Side-chain preferences of a minibinder against a death-on-curing family toxin

The surface that the binder covers is built from several helices and their adjoining loops, where nonpolar side chains lie among acidic and basic ones. It belongs to a death-on-curing family toxin from a type II toxin-antitoxin system of Thermoleophilia.

Target sequence: MIPRWRPTVEDYLDLAAVVLDTEHGTLARLPRAALAESAVEAPFASFGGQEAYPDLVEQAAVLVEHLVQNHPLPDGNKRAGFLMAARFLEANGRPWGPQDVERDAGLIEELAAGRVSRAAVTAWITERSG

Starting sequence of the 91-residue minibinder: MVTLEEIISAVLFSPRRVSPREVFRRKGITLDDLEEAVEALFRRYRSPPQREAILLVLRFLLAPFLGASAAEIDIDEKDWRRYLREIRRRR

Predicted structure:
């Protein structure tokens, strides 16, 4: 069995640096950079040897929620968070589907505003990937 | 000079139902601007993980021009320009 691929904060910061057209090191030195590490680790939290989020889609939901809402970057959190979640899903055999810009932009805006439930985010990912 | 961030913003999360070609037209962004932006990124970002990030972003940017999902676009550093040539031909 191939283990589930997990992004590192370094994977995220490399992606974010490309999205913002800046340096990985510059982002890593920002005061909020620790929030990125926390966000990347959140999907894989466990207690007593049991994962809090064993389902891939739920892990992606937790990932994108934390990356977008924790605001680890000075800008581009929605785009970098979306792309990181899409990369995570694809690396684990669930590629993102054809573009649906209006739906995806709308969902990401609501997510950034804190107006969507985890269930709505997982439903979105379920419908948009696979 | 148009940045990759501006191009991503213009295409990936546009709030309007318009084609990516129309978005580019409205913002004055050309495919040459995109090509130049991607070339600049490859010059700046040299590590394999960073180059993979560029290719990931590029797949998401090109997919709507090609009527595809990002997963259907198989590109690497050596041949990503062929997709731009294909998109230019489809005009």
């Amino acid at each position: 069995m191939i283990p589930r691929w997990r992004p590192t904060v370094e994977d995220y910061l490399d992606l974010a640096a490309v999205v913002l057209d800046t340096e990985h090191g510059t982002l890593a030195r920002l005061p909020r950079a620790a929030l990125a590490e926390s966000a990347v680790e959140a999907p894989f939290a466990s207690f007593g040897g049991q994962e809090a989020y064993p389902d891939l889609v739920e892990q992606a939901a937790v990932l994108v929620e934390h990356l977008v809402q924790n605001h680890p970057l000075p800008d581009g959190n929605k785009r970098a968070g979306f792309l990181m979640a899409a990369r995570f899903l694809e690396a684990n055999g669930r590629p993102w589907g054809p573009q649906d810009v209006e739906r995806d932009a709308g969902l990401i805006e609501e997510l950034a505003a804190g107006r969507v439930s985890r269930a709505a985010v997982t439903a979105w990912i379920t419908e948009r990937s696979g | 000079m148009v940045t990759l961030e501006e191009i991503i913003s213009a295409v990936l999360f546009s709030p309007r139902r318009v084609s990516p070609r129309e978005v580019f037209r409205r913002k004055g962004i050309t495919l040459d601007d995109l090509e130049e932006a991607v070339e600049a990124l490859f010059r700046r970002y040299r590590s394999p993980p960073q180059r993979e990030a560029i290719l990931l972003v590029l797949r998401f940017l090109l997919a709507p021009f090609l009527g595809a999902s990002a997963a259907e676009i198989d590109i690497d550093e050596k041949d990503w320009r062929r997709y731009l040539r294909e998109i230019r031909r489809r005009r």

All structures and effects on binding described here are computed, not measured. Each mutant is built on, and compared with, the best design so far, called the reference. Mutations always refer to the binder.

Y45F alters a loop tyrosine that lies against target A17, V18 and T22 and hydrogen-bonds to the backbone of A17 and T22. For this binder, the mutation is predicted to help binding, and it is carried forward. Phenylalanine keeps the nonpolar contacts and adds target D21. The ring seems to matter more than the hydroxyl, whose hydrogen bonds may not repay the cost of shedding water.

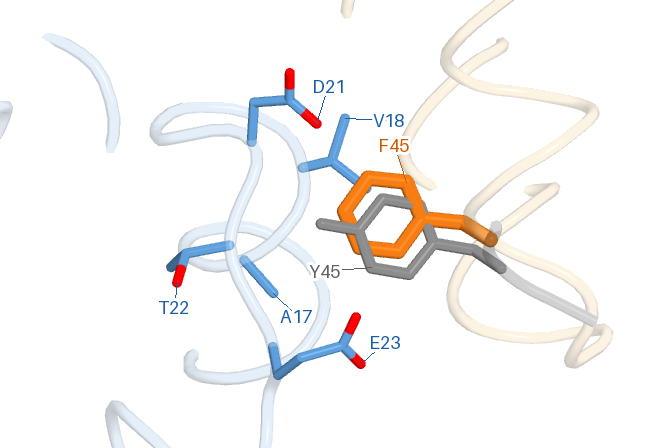
Y45F beside target A17, V18, D21, T22 and E23, with the old side chain gray, the new one orange and target residues blue. The close-ups each come from a single predicted structure, whose polar contacts are dashed; the text goes by what most predictions agree on, which may be fewer bonds.

R44Q+A53E+P64L replaces an arginine paired with target D21 and E23, an alanine against target L15 and V18, and a proline resting on target Q99. If these changes go ahead, the reference is expected to remain by far the better binder. No reliable bound arrangement emerges. Losing salt bridges and pushing a charge against nonpolar residues are both plausible causes.

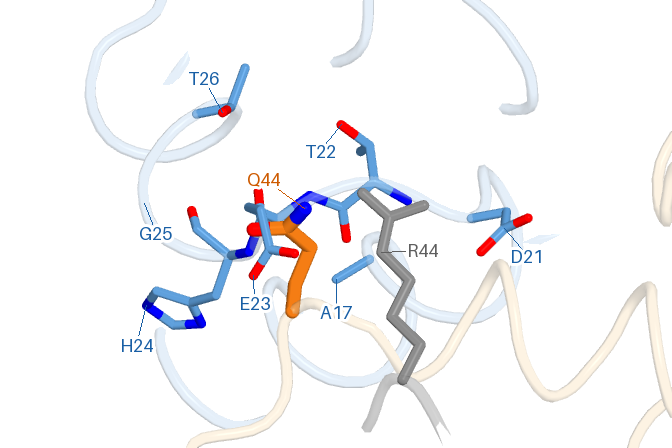
R44Q overlaid on the reference pose, near target D21, T22 and E23.

P49G removes a helix 4 proline that only grazes target D14. Predicted binding moves neither up nor down, so the reference stands. Glycine makes the same marginal contact, suggesting that this side chain contributes little.

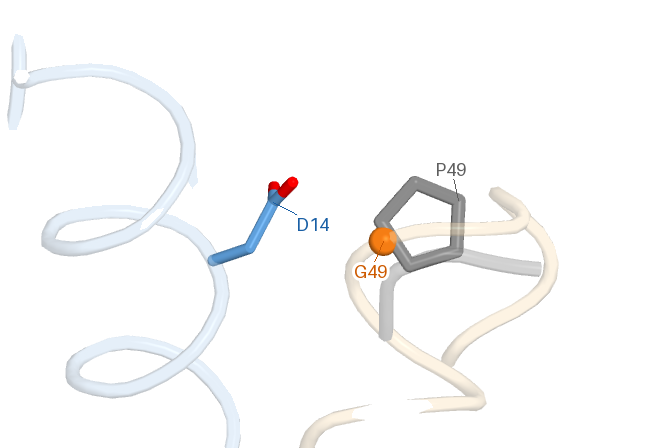
P49G beside target D14.

R59H changes the helix 4 arginine that forms a salt bridge with target E90. Computed affinity is greatly diminished relative to the reference. Histidine finds no stable partner on the target. Being shorter and mostly uncharged, it probably cannot replace the ion pair.

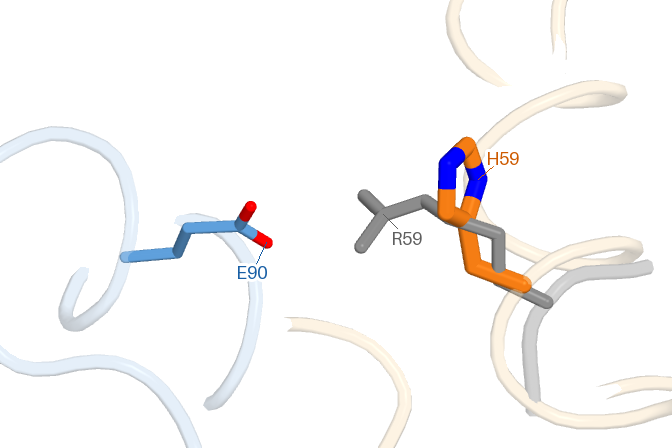
R59H beside target E90.

R44I+A53V+A63P alters the arginine paired with target D21 and E23, the alanine against target L15 and V18, and an alanine that brushes target Q99. The combination is predicted to hinder binding severely. Isoleucine loses hold of the target, while valine and proline keep their predecessors' partners. Lost charge pairing, crowding at position 53 and a proline within helix 4 could each contribute.

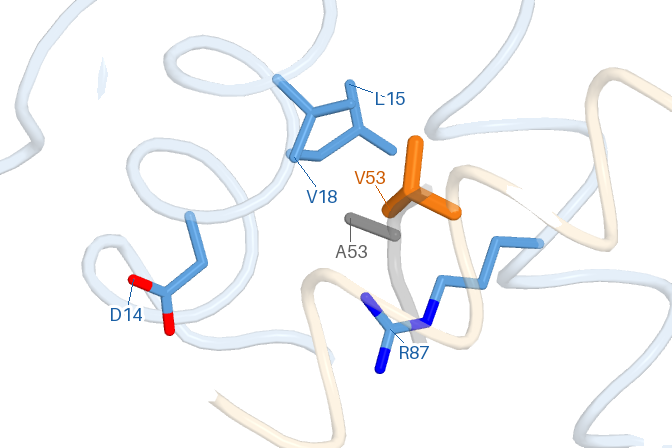
A53V among target D14, L15, V18 and R87.

L41Y+A68V+S69A changes a helix 3 leucine on target V18 and two loop residues, an alanine skimming target P98 and Q99 and a serine against target G97 and P98. With these mutations, the design is expected to outperform the reference, and all three are retained. Tyrosine still covers V18, hydrogen-bonds to its backbone and reaches target D21, while the loop contacts change little. The tyrosine's added reach is a likely explanation, although its effect is not isolated.

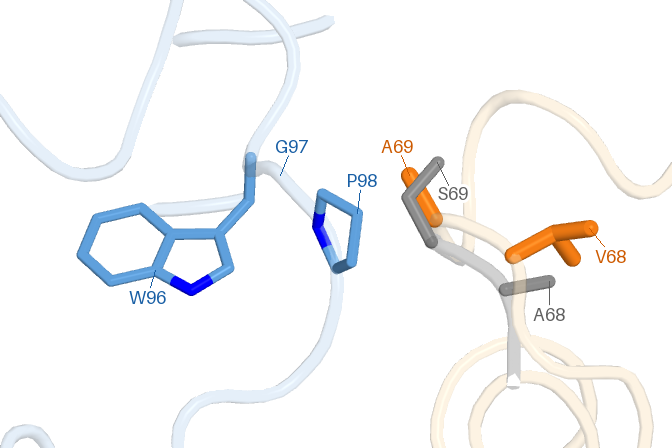
S69A and A68V beside target W96, G97 and P98.

S9T+P49G+P64D modifies a serine just touching target R79 and the prolines against target D14 and Q99. Predicted binding falls steeply. Threonine gains a hydrogen bond to R79, but positions 49 and 64 loosen their contacts, and binder F45 slides off target A17 and V18. Since P49G was neutral in an earlier background, suspicion falls mainly on the other two mutations.

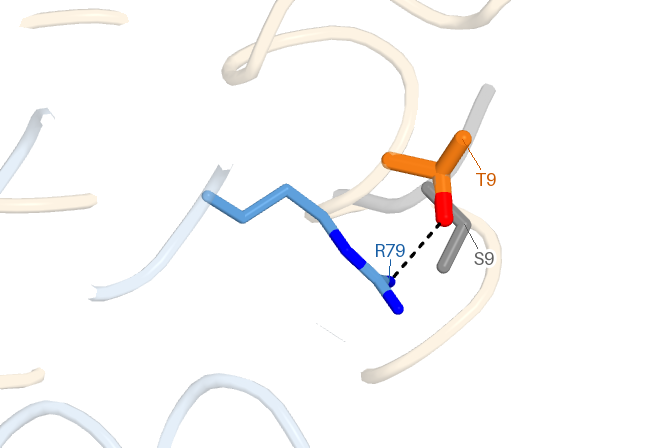
S9T beside target R79.

V18L+Q50L+I54L changes the binder's own V18, a loop residue barely reaching target V101, along with a glutamine on target D14 and an isoleucine on target V18. Modelled affinity improves, and this mutant becomes the reference. L50 spans target D14 and E23, the other two leucines keep the old partners, and binder F13 gains a backbone hydrogen bond with target R79. Leucine may seat helix 4 more snugly, but the credit belongs to the set.

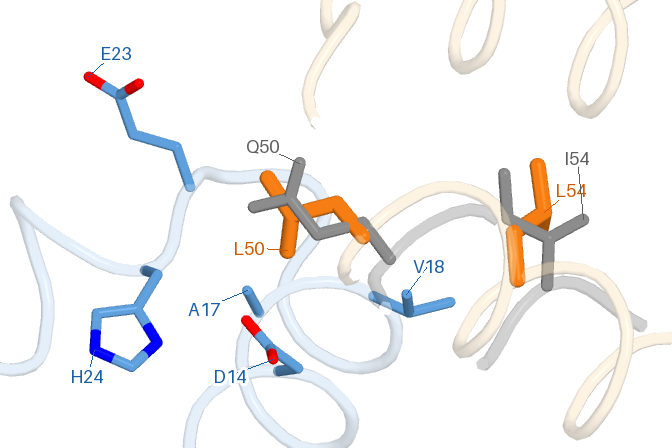
Q50L and I54L near target D14, A17, V18, E23 and H24.

L50I substitutes an isomer for the leucine spanning target D14 and E23. The mutation is predicted to hinder binding. Isoleucine retains only D14, and binder S9, L12 and F13 lose their backbone hydrogen bonds with target R79. Branching next to the backbone may fit less well and shift the whole binder, a loss that a new salt bridge from binder R17 to target E102 apparently does not offset.

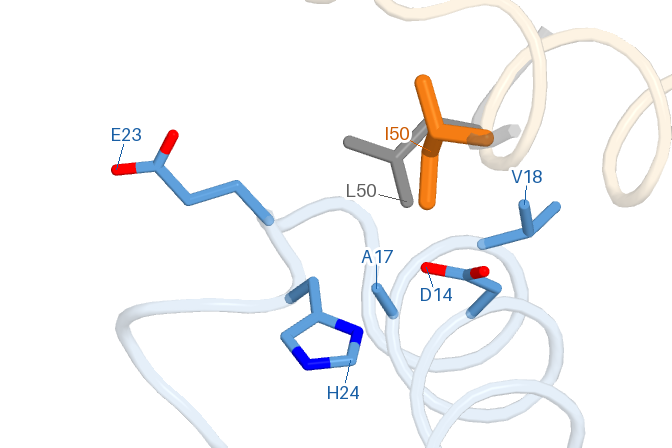
L50I near target D14, A17, V18, E23 and H24.

R17G+L18Q+L50F alters loop residues lying on target A105 and skimming target V101, together with the same leucine between target D14 and E23. The reference is expected to remain the better binder. Glycine only grazes target E102, glutamine has no lasting contact, and phenylalanine shifts to target A17. The ring may be too bulky for the leucine's place, though a looser loop could also be responsible.

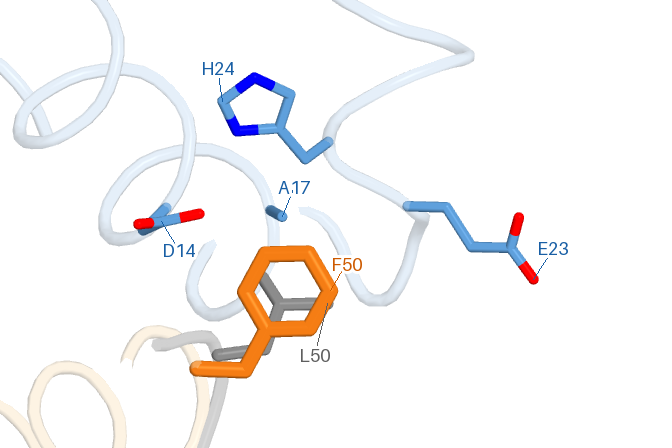
L50F near target D14, A17, E23 and H24.

S9P+R59W+A69N replaces a serine with a backbone hydrogen bond to target R79, the arginine paired with target E90, and the alanine against target G97 and P98. Computed binding drops sharply, and the complex cannot be placed with confidence. Loss of the E90 salt bridge would agree with R59H, and proline may also distort helix 1.

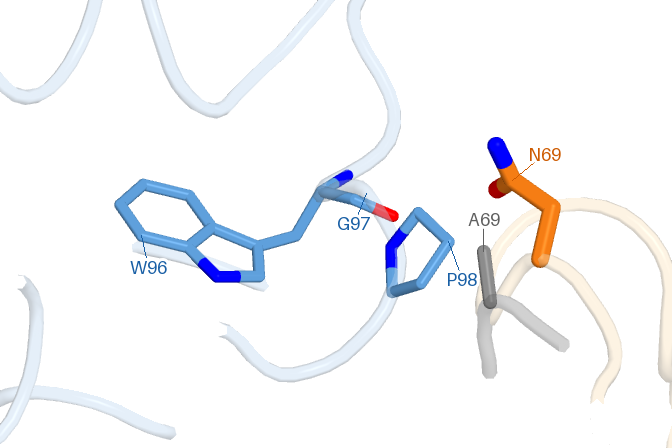
A69N overlaid on the reference pose, beside target W96, G97 and P98.

L4H+S9Q+A69H changes a leucine on target D21, the serine bonded to target R79 and the alanine on target G97 and P98. Predicted affinity is much lower than that of the reference. H69 keeps its partners and Q9 adds a hydrogen bond to the backbone of target V19, but H4 loses contact and binder I8 leaves target V18 and V19. Helix 1 may be giving up nonpolar packing that the added bond cannot replace.

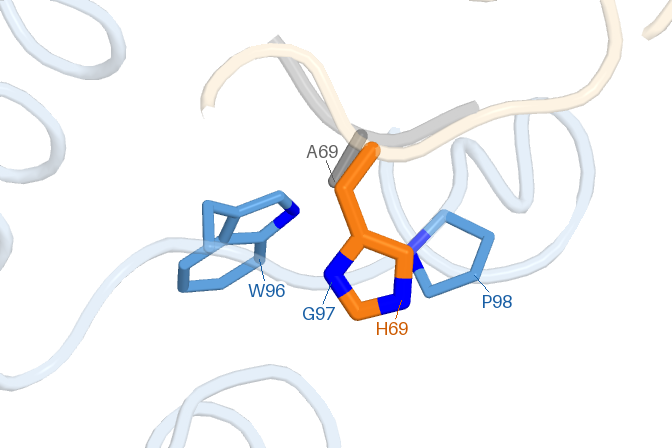
A69H beside target W96, G97 and P98.

A53V, on its own, enlarges the helix 4 alanine that now sits against target D14 and L15. For this binder, it is predicted to impair binding greatly. No dependable pose is found. The helix probably approaches too closely to admit two more methyl groups, which would also fit the earlier mutants carrying valine or glutamate here.

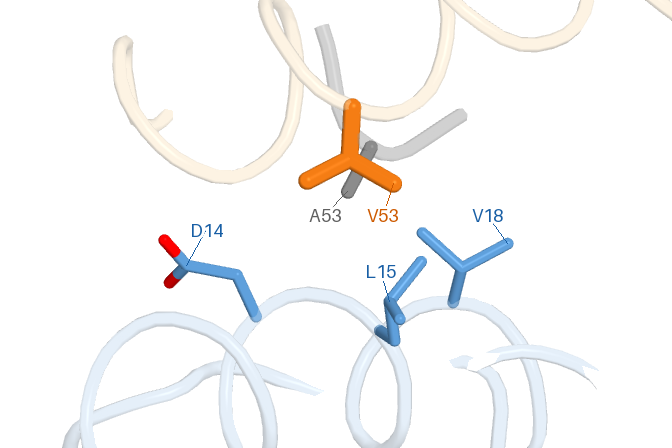
A53V beside target D14, L15 and V18.

E5M+F45W+A71I changes a glutamate touching target L20 and close to the like charge of target D75, the phenylalanine on target T22 and E23, and an alanine on target P95. Should these be adopted, the design is expected to fall far behind the reference. Its position on the target is uncertain, so contacts cannot explain the result. Any relief of charge repulsion may be outweighed by the extra bulk at positions 45 and 71.

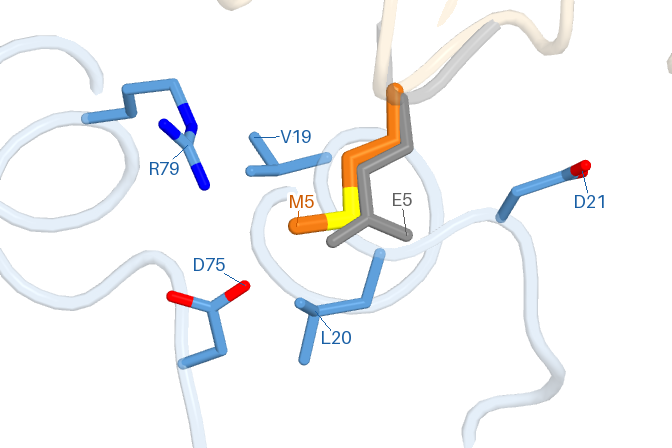
E5M near target V19, L20, D21, D75 and R79.

L4E+L18A+L50I replaces three leucines, which respectively lie on target D21, graze target V101 and span target D14 and E23. The predicted direction is strongly downward, with no well-defined complex. L50I is already unfavorable alone, and a glutamate beside the acidic D21 plausibly adds repulsion.

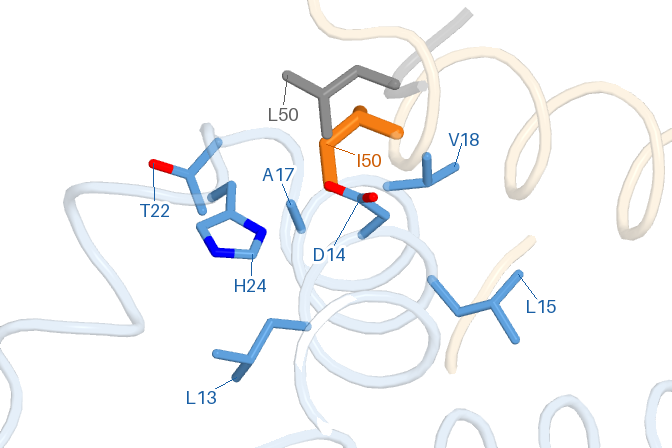
L50I overlaid on the reference pose, near target D14, A17, V18 and T22.

L12I+F13T+Y41F alters a leucine on target R79 and L83, a phenylalanine among target R79, F82, D104, A105 and I108, and the tyrosine that covers target V18 and D21 and now bonds to the backbone of target T22. Modelled affinity is greatly reduced. I12 keeps its packing, but T13 touches only R79, both lose their backbone bonds with it, and F41 retains only V18. Vacating the site of the F13 ring is probably the largest cost, though it is not tested separately.

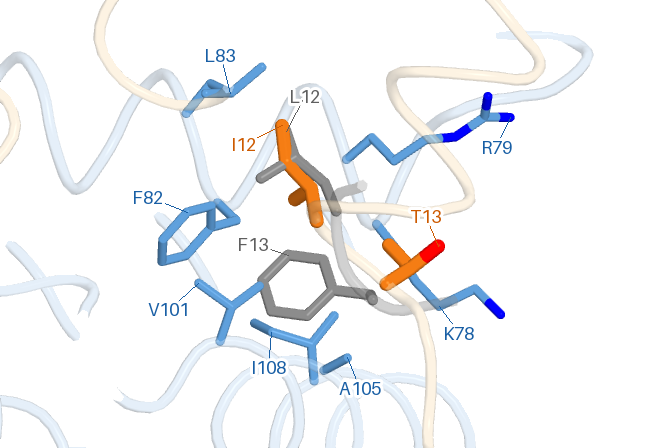
F13T and L12I near target R79, F82, L83, A105 and I108.

S9T+F45Y+K78R changes the serine bonded to target R79, the phenylalanine on target T22 and E23, and a binder loop lysine with no regular target contact. Together they are predicted to weaken binding substantially. Y45 hydrogen-bonds to the backbone of target D21 and T22, T9 bonds to R79, and binder R78 remains unengaged, while binder L12 and F13 lose their backbone bonds with R79. The result agrees with the earlier preference for phenylalanine at position 45, although threonine may share the responsibility.

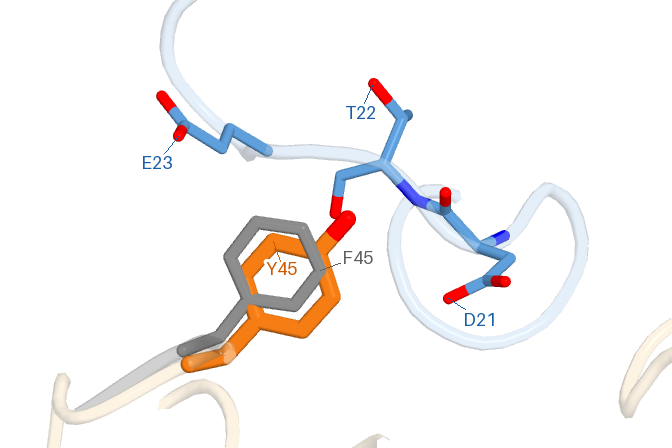
F45Y beside target D21, T22 and E23.

The best design overall carries V18L+L41Y+Y45F+Q50L+I54L+A68V+S69A. It has a confidently modelled interface and is predicted to bind far better than the starting design.

Final sequence: MVTLEEIISAVLFSPRRLSPREVFRRKGITLDDLEEAVEAYFRRFRSPPLREALLLVLRFLLAPFLGVAAAEIDIDEKDWRRYLREIRRRR

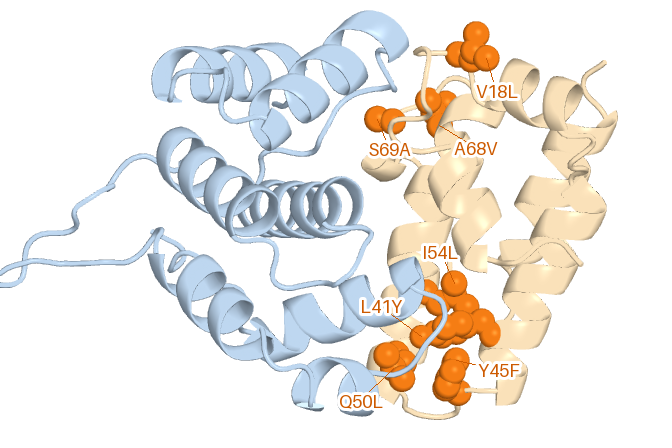
The final complex, with the target pale blue, the binder pale orange and side chains that differ from the start as orange spheres.

Against this target, the predictions favor nonpolar side chains of closely matched shape, supported by selected salt bridges. Single mutations give the firmest guidance: phenylalanine over tyrosine at binder position 45, leucine over isoleucine at 50, a small alanine at 53 against target D14 and L15, and arginine at 59 to pair with target E90.

Combined mutations and modelled contacts suggest the rest. Target V18 is covered by binder I8, Y41, L54 and V57, and target D21 pairs with binder R44. The patch formed by target F82, L83, A86, A105 and I108 takes the large nonpolar side chains of binder L12, F13 and F60, while binder S9, L12 and F13 hold target R79 through backbone hydrogen bonds. The predictions discourage added bulk or branching where helix 4 lies close, removal of the paired arginines, an acidic residue facing target D21, and new hydrogen bonds gained at the expense of existing packing.